An arginine stands out among the leucines and methionines of this site on the tRNA-binding domain of methionine–tRNA ligase from Mannheimia succiniciproducens. All structures described here are computer models, and the effects on binding are predicted from them rather than measured.

Target sequence: DFAKIDLRVAKVIKCEEVPESKKLLKFQLDLGFEQRQVLSGIKGAYNNPEELEGRFVIVVANLAPRKMKFGVSEGMILSAGTGGEDLYLLDVDAGVKAGSRVM

Starting minibinder, 89 residues: MTTYEKIDALAQSIVKNPGNVYGILIRMSALLADLLRGKSKKQLREIRRIGKEVFGRYIEENADDDATVLVLKQAGDEFAANVQDEINS

The two are predicted to dock like this:
Amino acid sequence: DFAKIDLRVAKVIKCEEVPESKKLLKFQLDLGFEQRQVLSGIKGAYNNPEELEGRFVIVVANLAPRKMKFGVSEGMILSAGTGGEDLYLLDVDAGVKAGSRVM
Amino acid sequence: MTTYEKIDALAQSIVKNPGNVYGILIRMSALLADLLRGKSKKQLREIRRIGKEVFGRYIEENADDDATVLVLKQAGDEFAANVQDEINS
């Protein structure tokens, strides 16, 4: 049921590699009223993480935080494609505000 | 299919494509609706135990793939939380 999944627009404040991980990127996301750290396994498709700073992504915002040895992850970032290197983040029009609900 | 086999299918789909976040969540929602309907608290505790066993096995089998492990752990946590909510209802 789509309405039970809380999808939000988030602005990437910071994106960096995770030391000791070949696949994870660490995101600091602005959701409007709060910021969150989210880990995502998209490095294979996005190998210059600094280039992601300032863009928007779509995040699943209603997951319980998950503590990993690399830090806490408080969401999942959506993508399109078939996986692996064929993976694309979703973009939104420039007028959108961080925290906007995807409907 | 048995409870074990149904949960195994979800975990297997995660390993096949951990980036399919939306698809994983939809499959999990459907699985939980199917598994939890009409169950006693004893049956729900068994479902929770089986979930921990299946997700744990897949996490161990894929330990070198930290992106897949992240998604397996997140999905396992969501699965367990949903079963627990049903126990508590």

The binder meets the target through helices 2 and 4 and their preceding loops, with helix 4 passing that arginine, the target's Arg66.

## Round 1: Position 67

Ala67→Val, in helix 4, is predicted to diminish binding sharply. The alanine rests against target Lys23, whereas the valine variant cannot be placed reliably on the target. A branched side chain may not fit here, and the starting design stays.

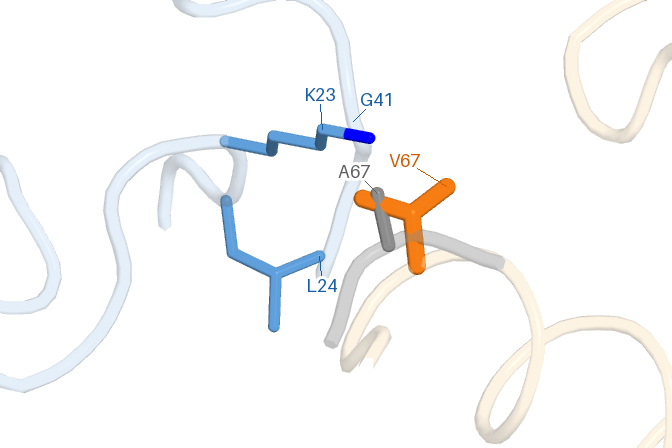
Ala67→Val, with the old side chain gray, the new one orange, and target Lys23, Leu24 and Gly41 blue. Throughout, dashed lines are the polar contacts of just the one model drawn; the description keeps to bonds found in a majority of the models.

## Round 2: Positions 22 and 73

Tyr22→Leu and Lys73→Glu leave predicted affinity about the same and are not kept. Position 22, in helix 2, exchanges target Phe2 for target Leu78. Glu73 replaces a like-charge pairing with a salt bridge to target Arg66, but binder Asn17 loses its hydrogen bond to target Thr82, so gains and losses may cancel.

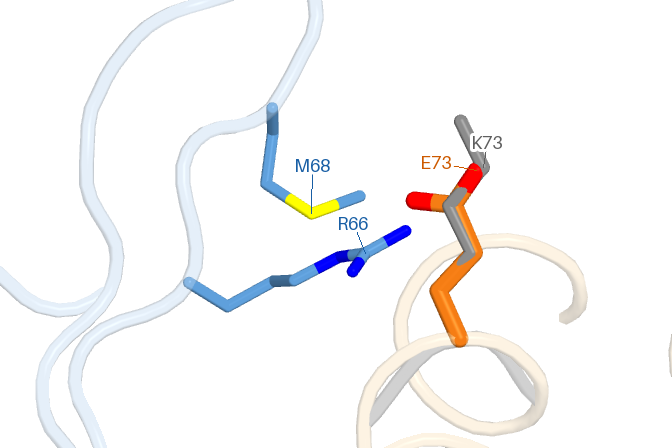
Lys73→Glu beside target Arg66 and Met68.

## Round 3: Positions 22, 73 and 78

With Tyr22→Leu, Lys73→Gly and Glu78→Leu, predicted affinity increases greatly, making this the best design so far. Gly73 removes the positive charge beside target Arg66 and hydrogen-bonds to it through the backbone. The binder's new Leu78 touches target Ile5 as well as Leu63, a nonpolar patch that probably suits it better than glutamate. Binder residues 21 and 22 form backbone bonds with target Ser79. No single substitution can be credited.

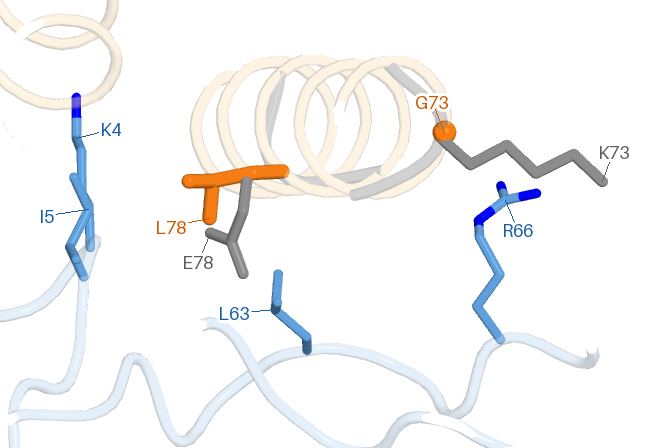
Glu78→Leu and Lys73→Gly near target Ile5, Leu63 and Arg66, with the old binder overlaid on the new pose.

## Round 4: Positions 22 and 78

Leu22→Ala with Leu78→Phe is computed to be roughly neutral, and both leucines stay. Ala22 loses the backbone bond to target Ser79, while phenylalanine covers target Ile5 and Leu63 as leucine does.

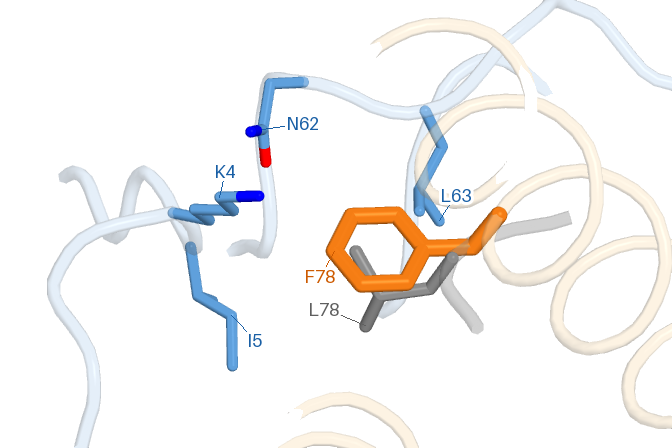
Leu78→Phe against target Ile5 and Leu63.

## Round 5: Positions 19, 70 and 78

Gly19→Leu, Leu70→Asn and Leu78→Met are computed to be strongly unfavorable. In the loop, Leu19 reaches target Gly41 and Leu87 but gives up the bond to Ser79. Asn70 hydrogen-bonds to the backbone of target Leu39 instead of packing against that residue, and Met78 loses target Ile5. Both loop disruption and poorer nonpolar packing may contribute.

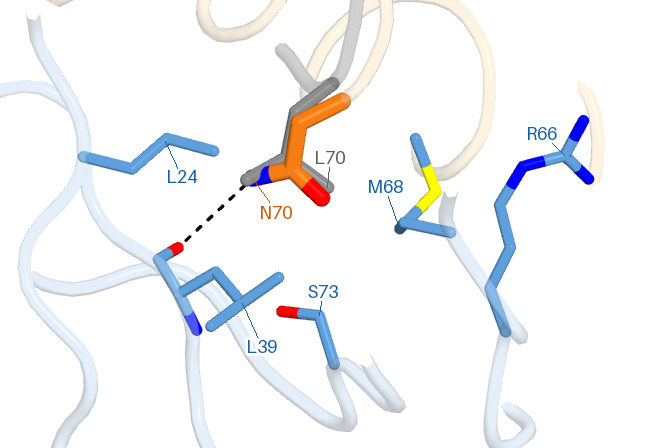
Leu70→Asn among target Leu39, Arg66 and Met68.

## Round 6: Position 78

Leu78→Phe alone leaves predicted affinity essentially unchanged and is not adopted. The ring keeps contact with target Leu63, though here not Ile5. Either hydrophobic residue seems acceptable, and comparison with round 4 suggests that the binder's Leu22 side chain adds little at this stage.

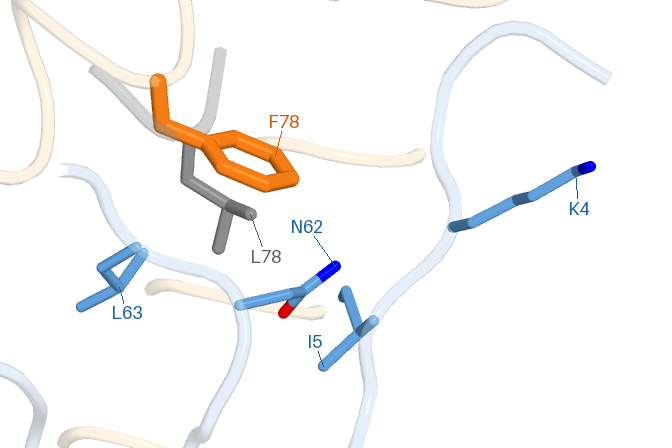
Leu78→Phe near target Ile5, Asn62 and Leu63.

## Round 7: Positions 20, 25 and 77

Predicted affinity decreases with Asn20→Asp, Leu25→Arg and Asp77→Glu. Leu25 lies against target Ile5, Val60 and Leu78; arginine keeps Ile5 and hydrogen-bonds to target Lys4 and Asn62. The binder shifts, perhaps to accommodate a charge on this nonpolar surface, and its Gly19 releases target Ser79. Position 20 loses only glancing contacts, and Glu77 preserves the salt bridge to target Arg66.

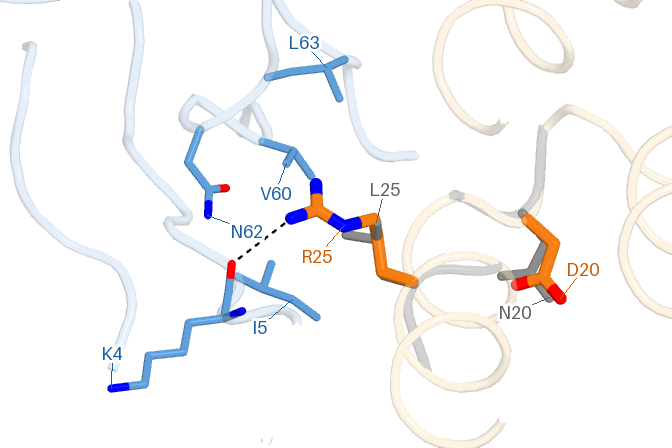
Leu25→Arg and Asn20→Asp with target Lys4, Ile5, Val60 and Asn62, the old binder overlaid on the new pose.

## Round 8: Position 21

Val21→Thr, in helix 2, is predicted to boost binding and is carried forward. Threonine has nearly valine's shape and retains its packing against target Met76 and Leu78. Its hydroxyl adds hydrogen bonds to the target backbone at Ile77 and Ser79, the likely source of the gain.

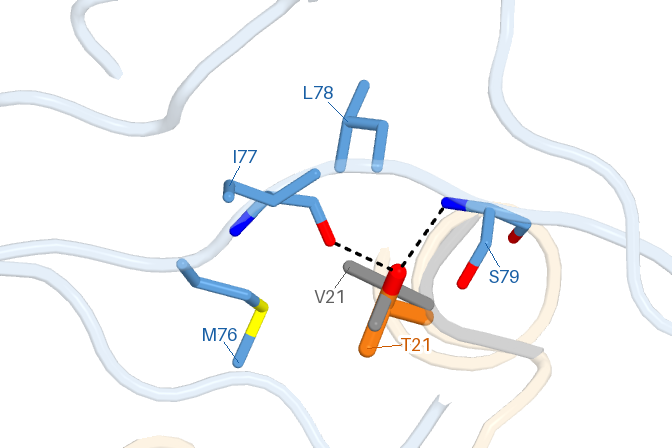
Val21→Thr beside target Met76, Ile77, Leu78 and Ser79.

## Round 9: Positions 25 and 75

Leu25→Val and Ala75→Ile together are computed to be favorable, and both join the best design so far. Position 25 moves from target Met76 and Leu78 to Ile5, which binder Met28 now also touches. Ile75 reaches target Met76, where alanine makes no lasting contact. The two helices may thus share the nonpolar surface more effectively.

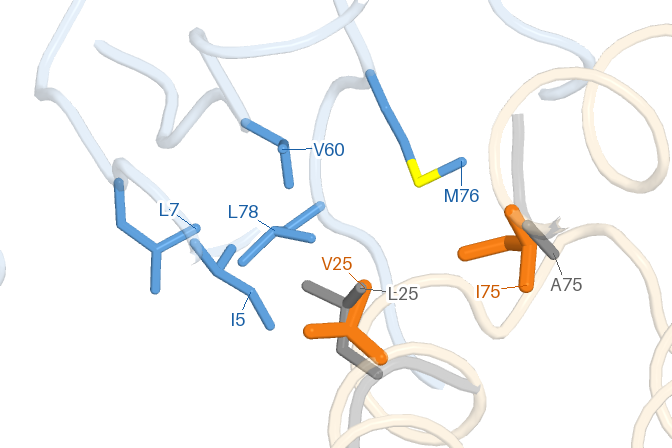
Leu25→Val and Ala75→Ile around target Ile5, Met76 and Leu78.

## Round 10: Positions 71, 74 and 77

Val71→Ala, Gln74→Tyr and Asp77→Pro are predicted to diminish binding. Tyr74 contacts more of the target than glutamine does, including Ser73, and Ala71 gives up only a marginal contact with target Met76. However, target Arg66 loses both its salt bridge and its bond to binder Gly73. Proline, lacking a backbone NH, may also distort helix 4.

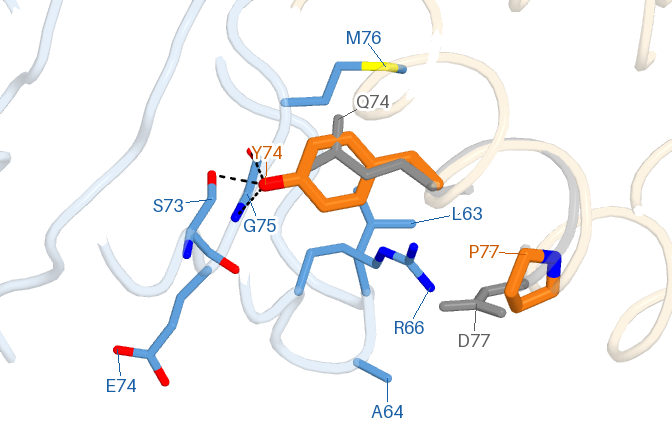
Gln74→Tyr and Asp77→Pro near target Leu63, Arg66 and Ser73.

## Round 11: Positions 21, 74 and 78

Predicted affinity decreases steeply with Thr21→Gln, Gln74→Glu and Leu78→Thr. Gln21 still hydrogen-bonds to target Ile77 and Ser79, but binder residues 21 and 22 lose their backbone pairing with the latter, possibly because glutamine is too long. Glu74 bonds to target Ser73 instead of Gly75. Thr78 gains a bond to target Ala64, but places a polar group beside Leu63.

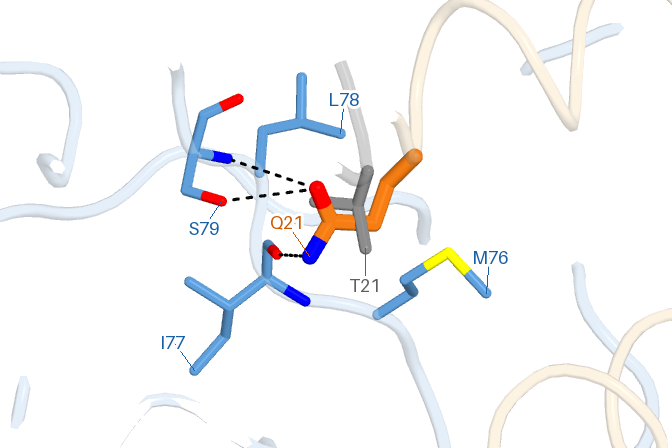
Thr21→Gln alongside target Ile77 and Ser79.

## Round 12: Positions 21 and 75

Thr21→Trp with Ile75→Tyr is computed to be highly unfavorable. Tyr75 maintains contact with target Met76, but Trp21 touches only target Leu78 and makes none of threonine's hydrogen bonds. Binder Gly19 and Leu22 also lose their bonds to target Ser79, suggesting that the bulky ring pries the backbones apart.

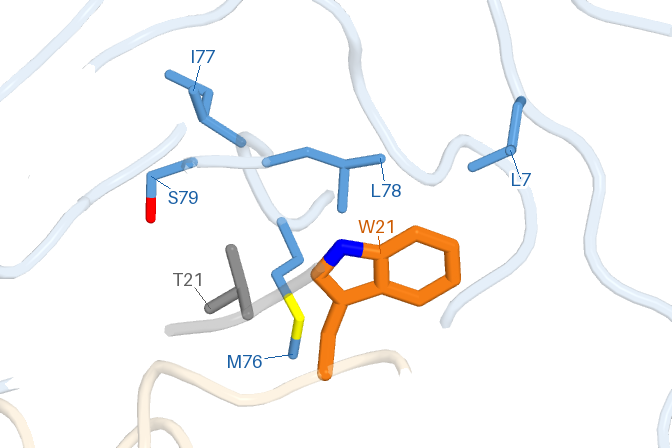
Thr21→Trp near target Met76, Leu78 and Ser79.

## Round 13: Position 85

Asp85→Ser makes no appreciable difference to predicted binding, so aspartate stays. Serine settles against target Lys4, which aspartate only grazes, but this end of helix 4 appears peripheral.

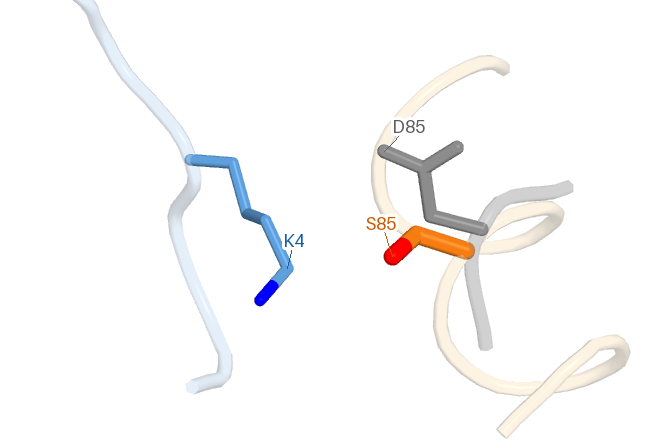
Asp85→Ser next to target Lys4.

## Round 14: Position 70

Leu70→Phe is predicted to diminish binding greatly. The ring keeps target Leu39 and Met68 and trades Arg66 for Ser73, while binder Gln74 moves from target Met76 to Arg66. These modest changes do not explain so large a loss, though the rigid ring may fit poorly.

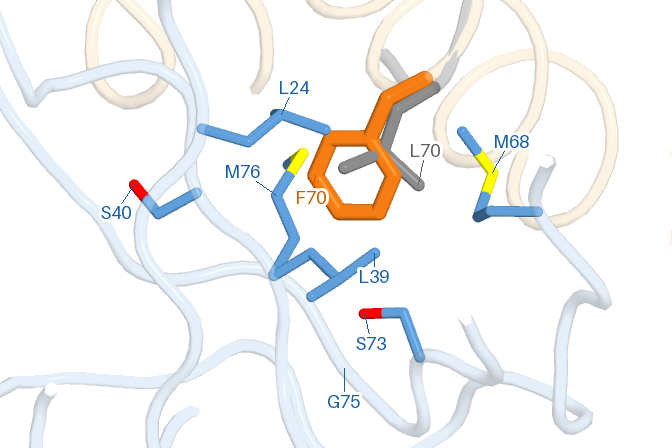
Leu70→Phe among target Leu39, Met68 and Ser73.

## Round 15: Positions 19, 70 and 73

With Gly19→Gln, Leu70→Met and Gly73→Trp, predicted affinity decreases. Gln19 adds hydrogen bonds to target Gly41 and Gly84, and Met70 gains target Leu24 and Ser40 while leaving Arg66. Trp73 lies against target Arg66 and Met68 but lacks glycine's backbone bond. The added contacts apparently fail to make up for what is displaced.

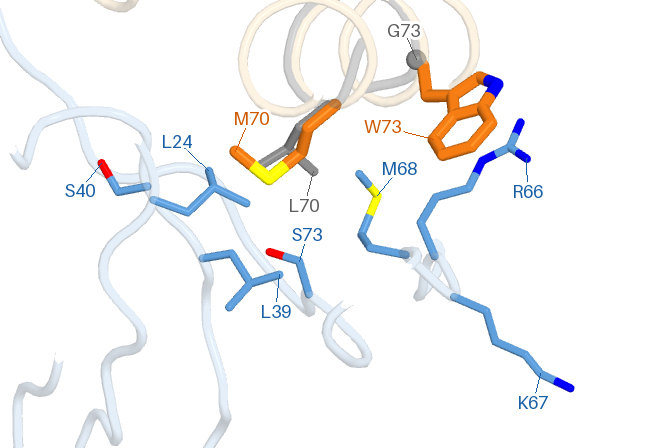
Leu70→Met and Gly73→Trp near target Leu39, Arg66 and Met68.

## Round 16: Positions 70 and 77

Leu70→Arg and Asp77→His are computed to be very unfavorable. Arg70 bonds to the backbone of target Leu39, but brings a probably costly charge against that residue and target Met68. His77 touches target Ala64 instead of forming the Arg66 salt bridge, and binder Gly73 also loses its bond to that arginine.

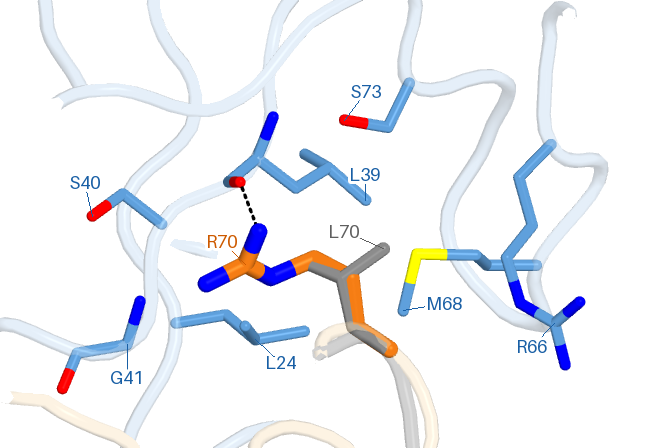
Leu70→Arg beside target Leu39, Arg66 and Met68.

## What the predictions favor

The best design overall comes from round 9, with predicted affinity far above that of the start. It carries Val21→Thr, Tyr22→Leu, Leu25→Val, Lys73→Gly, Ala75→Ile and Glu78→Leu.

Final sequence: MTTYEKIDALAQSIVKNPGNTLGIVIRMSALLADLLRGKSKKQLREIRRIGKEVFGRYIEENADDDATVLVLGQIGDLFAANVQDEINS

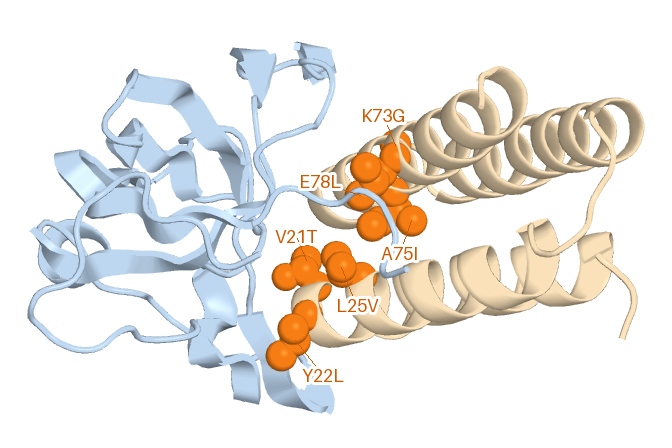
The final complex, with the target pale blue, the binder pale orange and the substituted side chains as orange spheres.

The predictions favor a binder whose backbone at positions 19, 21 and 22 hydrogen-bonds to target Ser79. Threonine suits position 21, combining compact packing with a hydroxyl for the target backbone. Leucine is preferred at 70, against target Leu39 and Met68, and alanine at 67. Nonpolar side chains at 25, 75 and 78 cover target Ile5, Met76 and Leu63, while binder Gly73 and Asp77 hold target Arg66, although the evidence for these positions comes mostly from combined substitutions.

The clearest things to avoid are valine at 67 and phenylalanine at 70, each unfavorable alone. The combined variants also argue against long or bulky residues at 21, polar or charged residues at 70, arginine at 25, and giving up the acidic side chain at 77 that pairs with target Arg66.